Designing a minibinder against an anti-sigma factor antagonist

The target is an anti-sigma factor antagonist from Actinomycetes, or possibly one domain of it: MISMLDPRHVGPHTVVEVAGEIDVTSAPALRDALLGLLNRGAESLVVDLRAVTVIDSTGAGSLLRVFHRQSLLGGAVHFVADQPAVLNVFHVMQLTGRLHVTPSVSAVEACCPTLSTSMNLGQRRLATS

Its site spans two helical stretches and nearby loops, mixing nonpolar side chains with polar and positively charged ones. The starting binder is a helical protein of 84 residues: SNNMSLKEQIGLAEFIEEVLLFVLYQAGDDMEEIVKKLFENFKKMDKKVALIAFKRMYERYKDSDDEKARKLAKILKKIVDENA

Predicted structure:
Amino acid sequence: MISMLDPRHVGPHTVVEVAGEIDVTSAPALRDALLGLLNRGAESLVVDLRAVTVIDSTGAGSLLRVFHRQSLLGGAVHFVADQPAVLNVFHVMQLTGRLHVTPSVSAVEACCPTLSTSMNLGQRRLATS
Amino acid sequence: SNNMSLKEQIGLAEFIEEVLLFVLYQAGDDMEEIVKKLFENFKKMDKKVALIAFKRMYERYKDSDDEKARKLAKILKKIVDENA
Repeated sequence: MISMLDPRHVGPHTVVEVAGEIDVTSAPALRDALLGLLNRGAESLVVDLRAVTVIDSTGAGSLLRVFHRQSLLGGAVHFVADQPAVLNVFHVMQLTGRLHVTPSVSAVEACCPTLSTSMNLGQRRLATS
Repeated sequence: SNNMSLKEQIGLAEFIEEVLLFVLYQAGDDMEEIVKKLFENFKKMDKKVALIAFKRMYERYKDSDDEKARKLAKILKKIVDENA
């Protein structure tokens, strides 16, 4: 069983909180919901997994597809987790050196400051509203 | 591992392929180093499934028009041959 809260905005981030089990039965629906957010223009997606109790390789693969799709779109996906069950699965993906997991939503800025709109080189200063 | 069901083996193989595709897109000069680290971890999970997934990705990209994809394919073949 899986649940996903309605997306909310924290600064430049679209934050989605996920709870329950991510496995072969739940992962397709979760993946499709997240891909929908990307297609609607979520440039920085934060997937908060701290309430996830189980994730297997099928679930992890589905989340990686979301990450890869967003990378192709020029955006970012951040994963938030602090429990061993999730961190162990994400360990393999973190070995790439390209995907990071942080313990909280606020830690996303510290991990990846170049993804903040306030930290983009020159272009952001010229493109202020 | 002999402890995994067929469904779990398929899921692991697909996950491995997704990770390798991610490496294809994201890696630079460190691609071989990353793929070797990944294999050592995948081997601990299920060596036979890891080799099957690596061989599938090799076959998929060995004749690709994309130079980076051919580089990945060469690395995958090297690892498969060394662990056959």

All structures and outcomes here are computed, and none has been checked by experiment. Each variant is built on the running best and compared with it, and edits are kept only where stated.

Problem: Binder F22, in helix 1, rests against target L64, F67, T96, R98 and L99. If we introduce F22M, should we expect the binder to improve?

Solution: Yes, improvement is expected, and the edit is kept. M22 retains those partners and adds target H68 and M93, while binder F15 reaches target L64. Flexible methionine probably fits this uneven surface better than a rigid ring.

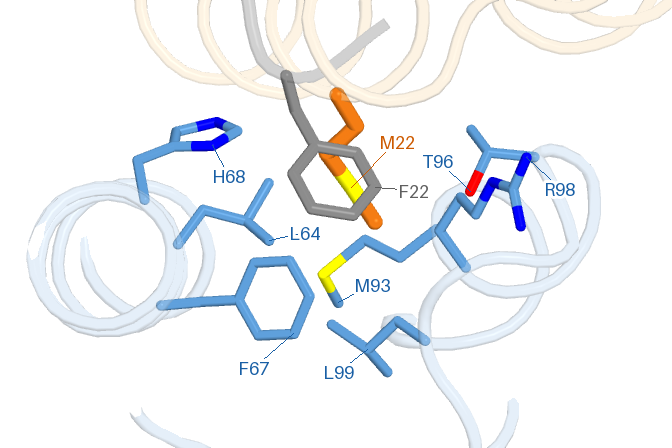
F22M near target L64, F67 and M93, with the old side chain gray, the new one orange and target residues blue. Only one of the repeated predictions is pictured each time, with dashes for its possible hydrogen bonds; the discussion ignores those that don't recur across predictions.

Problem: Binder E18 touches target L64, forms a salt bridge with R65 and makes a backbone hydrogen bond with H68. Binder L38, in helix 2, meets target V92, L95 and T96. Is predicted binding lost with E18Q/L38H?

Solution: Yes, it declines sharply, and no reliable bound arrangement emerges. Removing a charge beside R65 or putting polar histidine against nonpolar side chains could each be responsible.

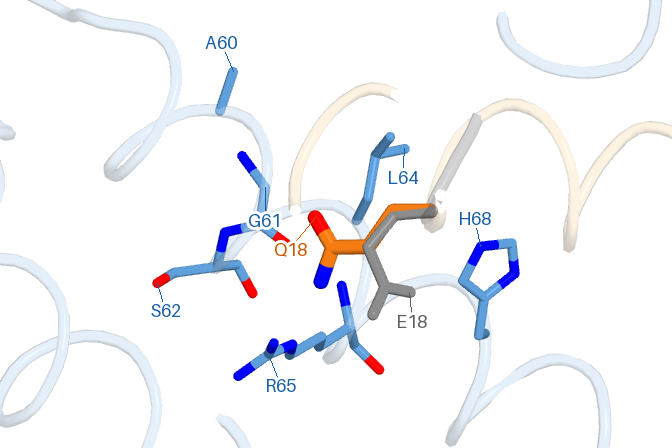
E18Q near target L64, R65 and H68, with the variant laid onto the earlier pose.

Problem: Binder V19 touches target L64, and binder N41 touches target V92. Explain whether V19A/N41D gains or loses predicted affinity compared with the running best.

Solution: It loses predicted affinity. A19 meets target M93 instead, D41 stays on V92, and binder M22 leaves target R98. The smaller alanine may pack less well, or the new charge may suit valine poorly.

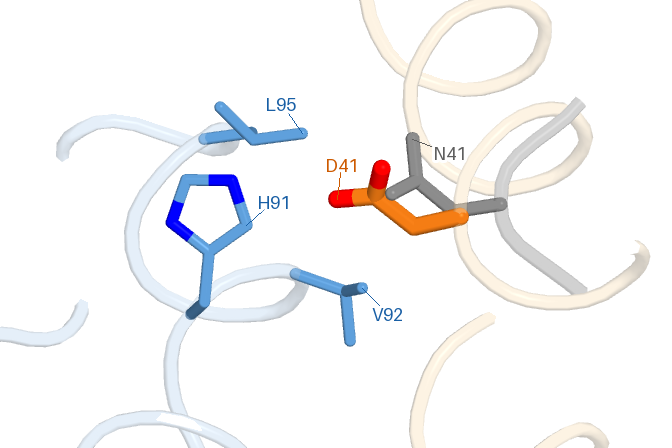
N41D beside target H91, V92 and L95.

Problem: Binder F15 lies against target S57, A60, L64, V92 and M93, and binder V19 against L64. Should we expect F15Y/V19I to improve the binder?

Solution: No, expect a decline. Y15 hydrogen-bonds to the backbone of target V89 and touches G61 but gives up L64 and V92, while I19 adds M93. The hydroxyl may displace the ring, or the larger isoleucine may crowd it.

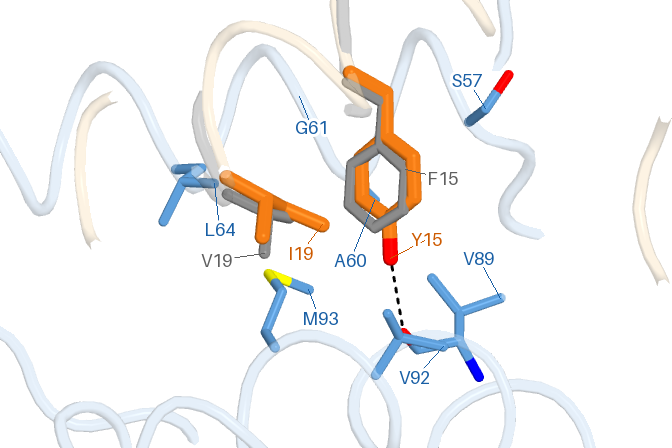
F15Y/V19I among target S57, A60, L64, V89, V92 and M93.

Problem: Binder E18 engages target L64, R65 and H68, and binder Y25 leans on H68. Does predicted binding fall with E18W/Y25S?

Solution: Yes, it declines. W18 touches the same residues without the salt bridge or hydrogen bond, and both S25 and binder M22 are out of contact with H68. Lost polar bonding and thinner packing are both plausible causes.

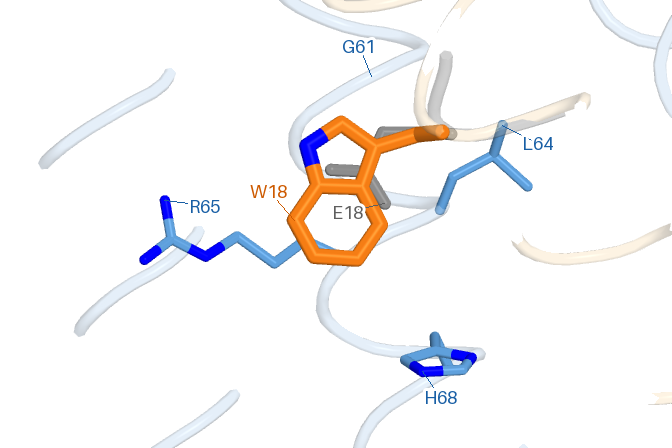
E18W beside target L64, R65 and H68.

Problem: Binder L21 rests on target H68. Explain whether L21E gains or loses predicted affinity.

Solution: It loses predicted affinity. E21 finds no lasting partner, binder E18 loses its bond to H68, and binder M22 slips off target R98 and L99. Leucine's nonpolar bulk probably helps seat helix 1.

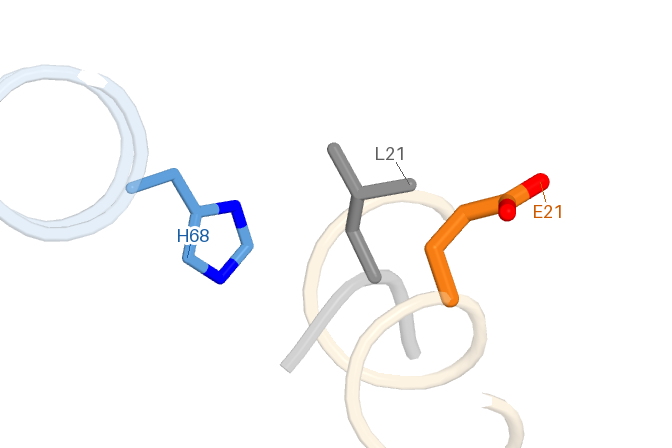
L21E beside target H68.

Problem: Binder L38 contacts target V92, L95 and T96. If we introduce L38I, should we expect improvement?

Solution: Yes, improvement is expected, and the edit joins F22M. I38 touches only V92, and binder V19 shifts from target L64 to V92. The contacts do not explain the gain.

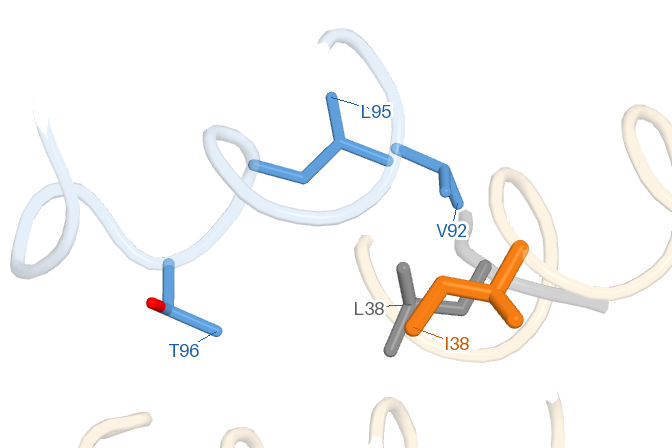
L38I near target V92, L95 and T96.

Problem: Binder F42 sits against target V92. Is predicted binding lost with F42V?

Solution: Yes, it declines. V42 still reaches V92, but binder I38 no longer does, and binder M22 and K7 lose target M93 and V24, respectively. The large ring may brace the surrounding packing.

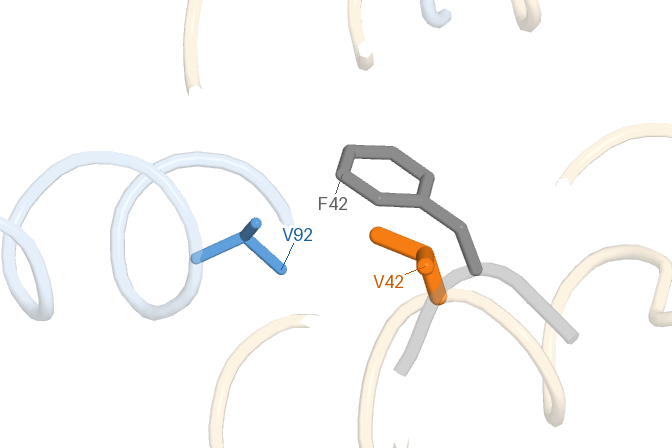
F42V beside target V92.

Problem: Binder E14 forms a salt bridge with target R65. Explain whether E14K gains or loses predicted affinity.

Solution: Neither; predicted affinity is about the same, and the running best keeps E14. K14 makes no persistent target contact. The bridge seems dispensable, perhaps because binder E18 also pairs with R65.

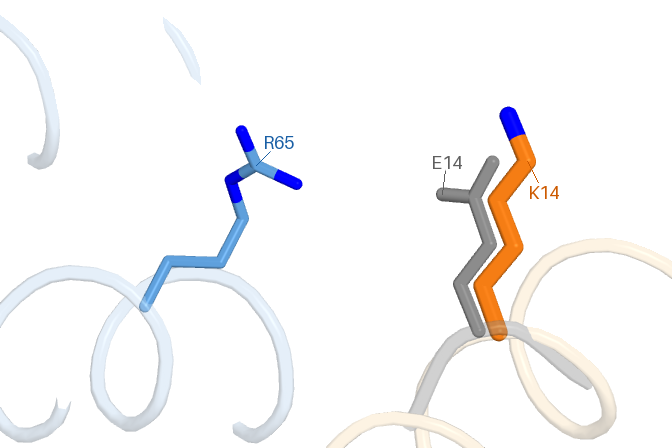
E14K beside target R65.

Problem: Binder A27 and G28, in the loop after helix 1, have no consistent target contact. Should we expect A27G/G28A to improve the binder?

Solution: Yes, improvement is expected, and both edits are kept. G27 grazes target T96 and R98, while A28 stays clear. Binder Y25 gains packing on target H68 and binder Q26 a backbone hydrogen bond to R98, though binder F15 leaves target L64. Moving the glycine may let the helix end settle closer.

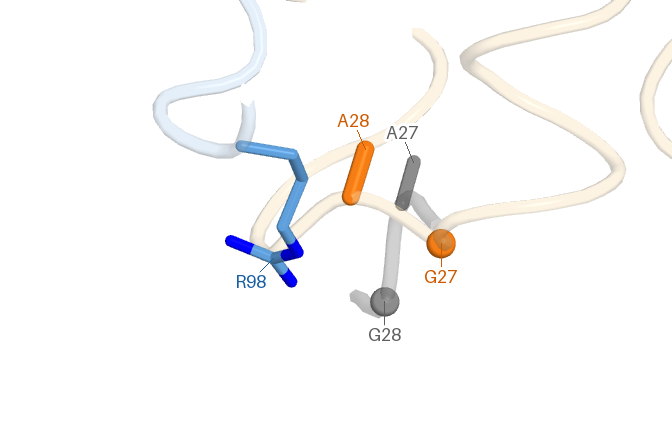
A27G/G28A near target R98, with the old binder laid onto the new pose.

Problem: Binder F15 now spans target S57, A60, G61, V89, V92 and M93. Does predicted binding fall with F15L?

Solution: Yes, it declines sharply. L15 retains only S57, A60 and G61, and binder V19 loses V92. Leucine appears too small to bridge the target's two helices.

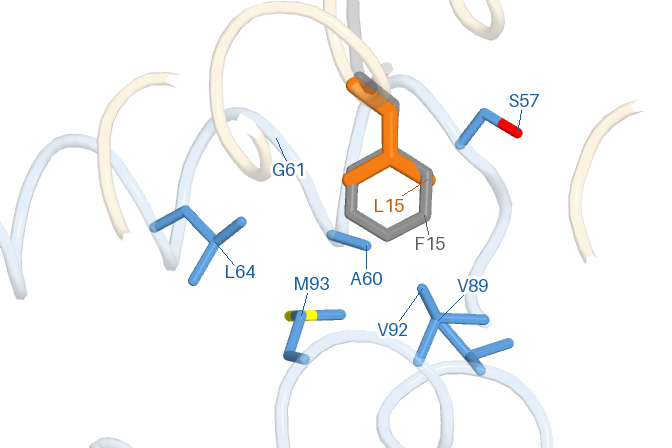
F15L among target S57, A60, G61, V89, V92 and M93.

Problem: Binder K7 touches target V24, and binder L12 touches target S57. Explain whether K7R/L12G gains or loses predicted affinity.

Solution: It loses a great deal of predicted affinity. Neither new residue holds on to the target. Glycine removes packing and may loosen helix 1, but the arginine could also contribute.

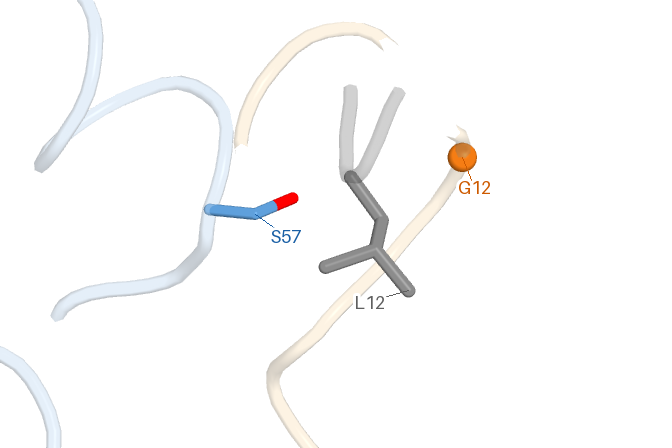
L12G beside target S57.

Problem: Binder V23 just brushes target T96. If we introduce V23Y, should we expect improvement?

Solution: No, expect a large decline. Y23 settles against T96, but binder M22 loses both T96 and target L64, and binder E18 rearranges on target H68. The bulky ring probably pushes methionine out of place.

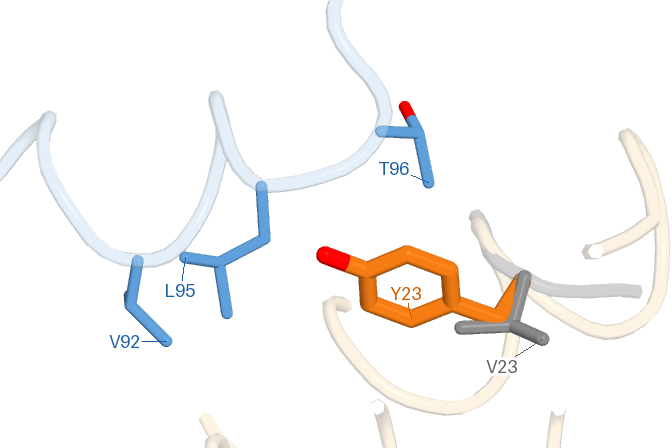
V23Y near target V92, L95 and T96.

Problem: Binder Q26 lies against target R98 and makes a backbone hydrogen bond with it. Binder K68, in helix 4, has no regular target partner. Is predicted binding lost with Q26L/K68Y?

Solution: No, a gain is predicted, and both edits are kept. L26 preserves the R98 contacts and reaches target F67, which binder M22 releases. Binder Y68 meets target R124, binder Y25 adds target L126, and binder E18 trades its backbone bond with target H68 for packing and a different hydrogen bond. Broader nonpolar contact may explain the gain, though neither edit is tested alone.

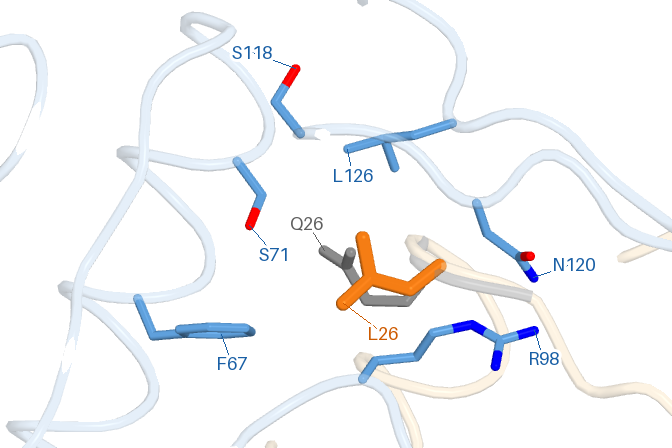
Q26L near target F67, S71 and R98, with the old binder laid onto the new pose.

Problem: Binder M4 has no settled target contact, and binder G11 skims target S57 and T58. Explain whether M4F/G11E gains or loses predicted affinity.

Solution: It loses a great deal of predicted affinity, and the complex cannot be placed reliably. Glutamate may not fit where glycine approaches so closely, although an effect of F4 cannot be excluded.

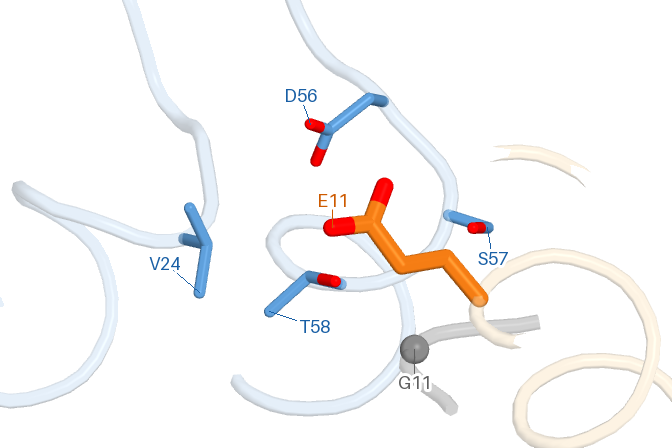
G11E near target V24, D56, S57 and T58.

Problem: In the running best, binder F15 covers target S57, A60, G61, V92 and M93. Should we expect F15L to improve this design?

Solution: No, expect a large decline again. L15 holds only S57 and A60, binder V19 loses V92, and binder E18 stops packing against target H68. The edits kept since the earlier attempt apparently cannot replace the ring's reach.

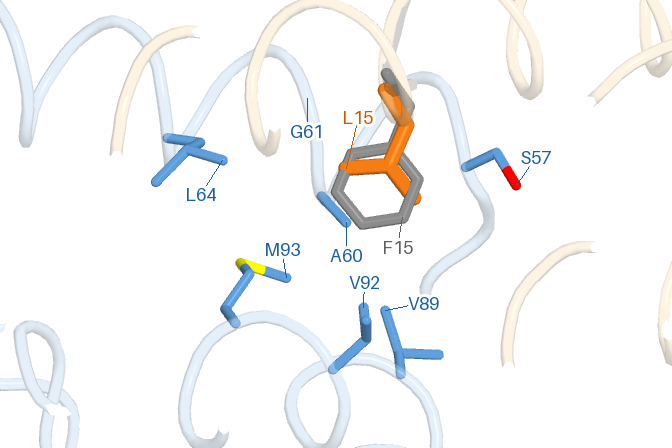
F15L among target S57, A60, G61, V92 and M93.

The overall best carries F22M/Q26L/A27G/G28A/L38I/K68Y and is predicted to be far better than the start, with a confidently modelled interface: SNNMSLKEQIGLAEFIEEVLLMVLYLGADDMEEIVKKIFENFKKMDKKVALIAFKRMYERYKDSDDEYARKLAKILKKIVDENA

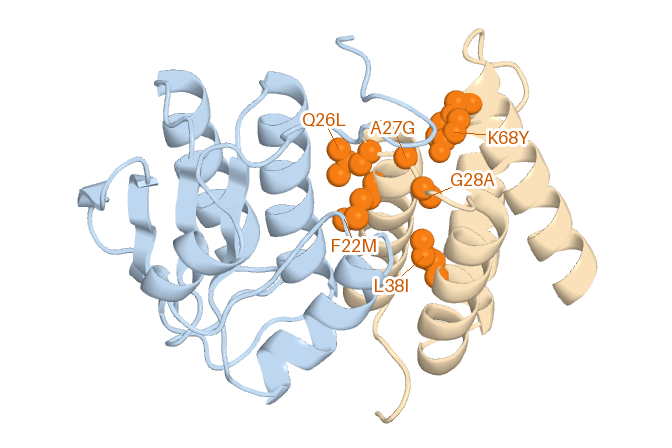
The whole final complex, with the target pale blue, the binder pale orange and side chains that differ from the start as orange spheres.

The predictions favor a largely nonpolar face on binder helix 1. Phenylalanine at 15 bridges the target helices bearing S57 and V92, and flexible methionine at 22 fits among target L64, M93, T96 and L99. Leucine is preferred to glutamate at 21, while isoleucine at 38 and phenylalanine at 42 suit helix 2.

Paired edits give less certain support for binder L12, V19 and Y25, for E18 against target R65 and H68, for glycine at 27 with alanine at 28, and for L26 with Y68. The charge at binder position 14 seems to matter little. The predictions argue against shrinking binder F15 or F42 and against a bulky ring at 23, and more tentatively against histidine at 38 or a large, charged side chain at 11.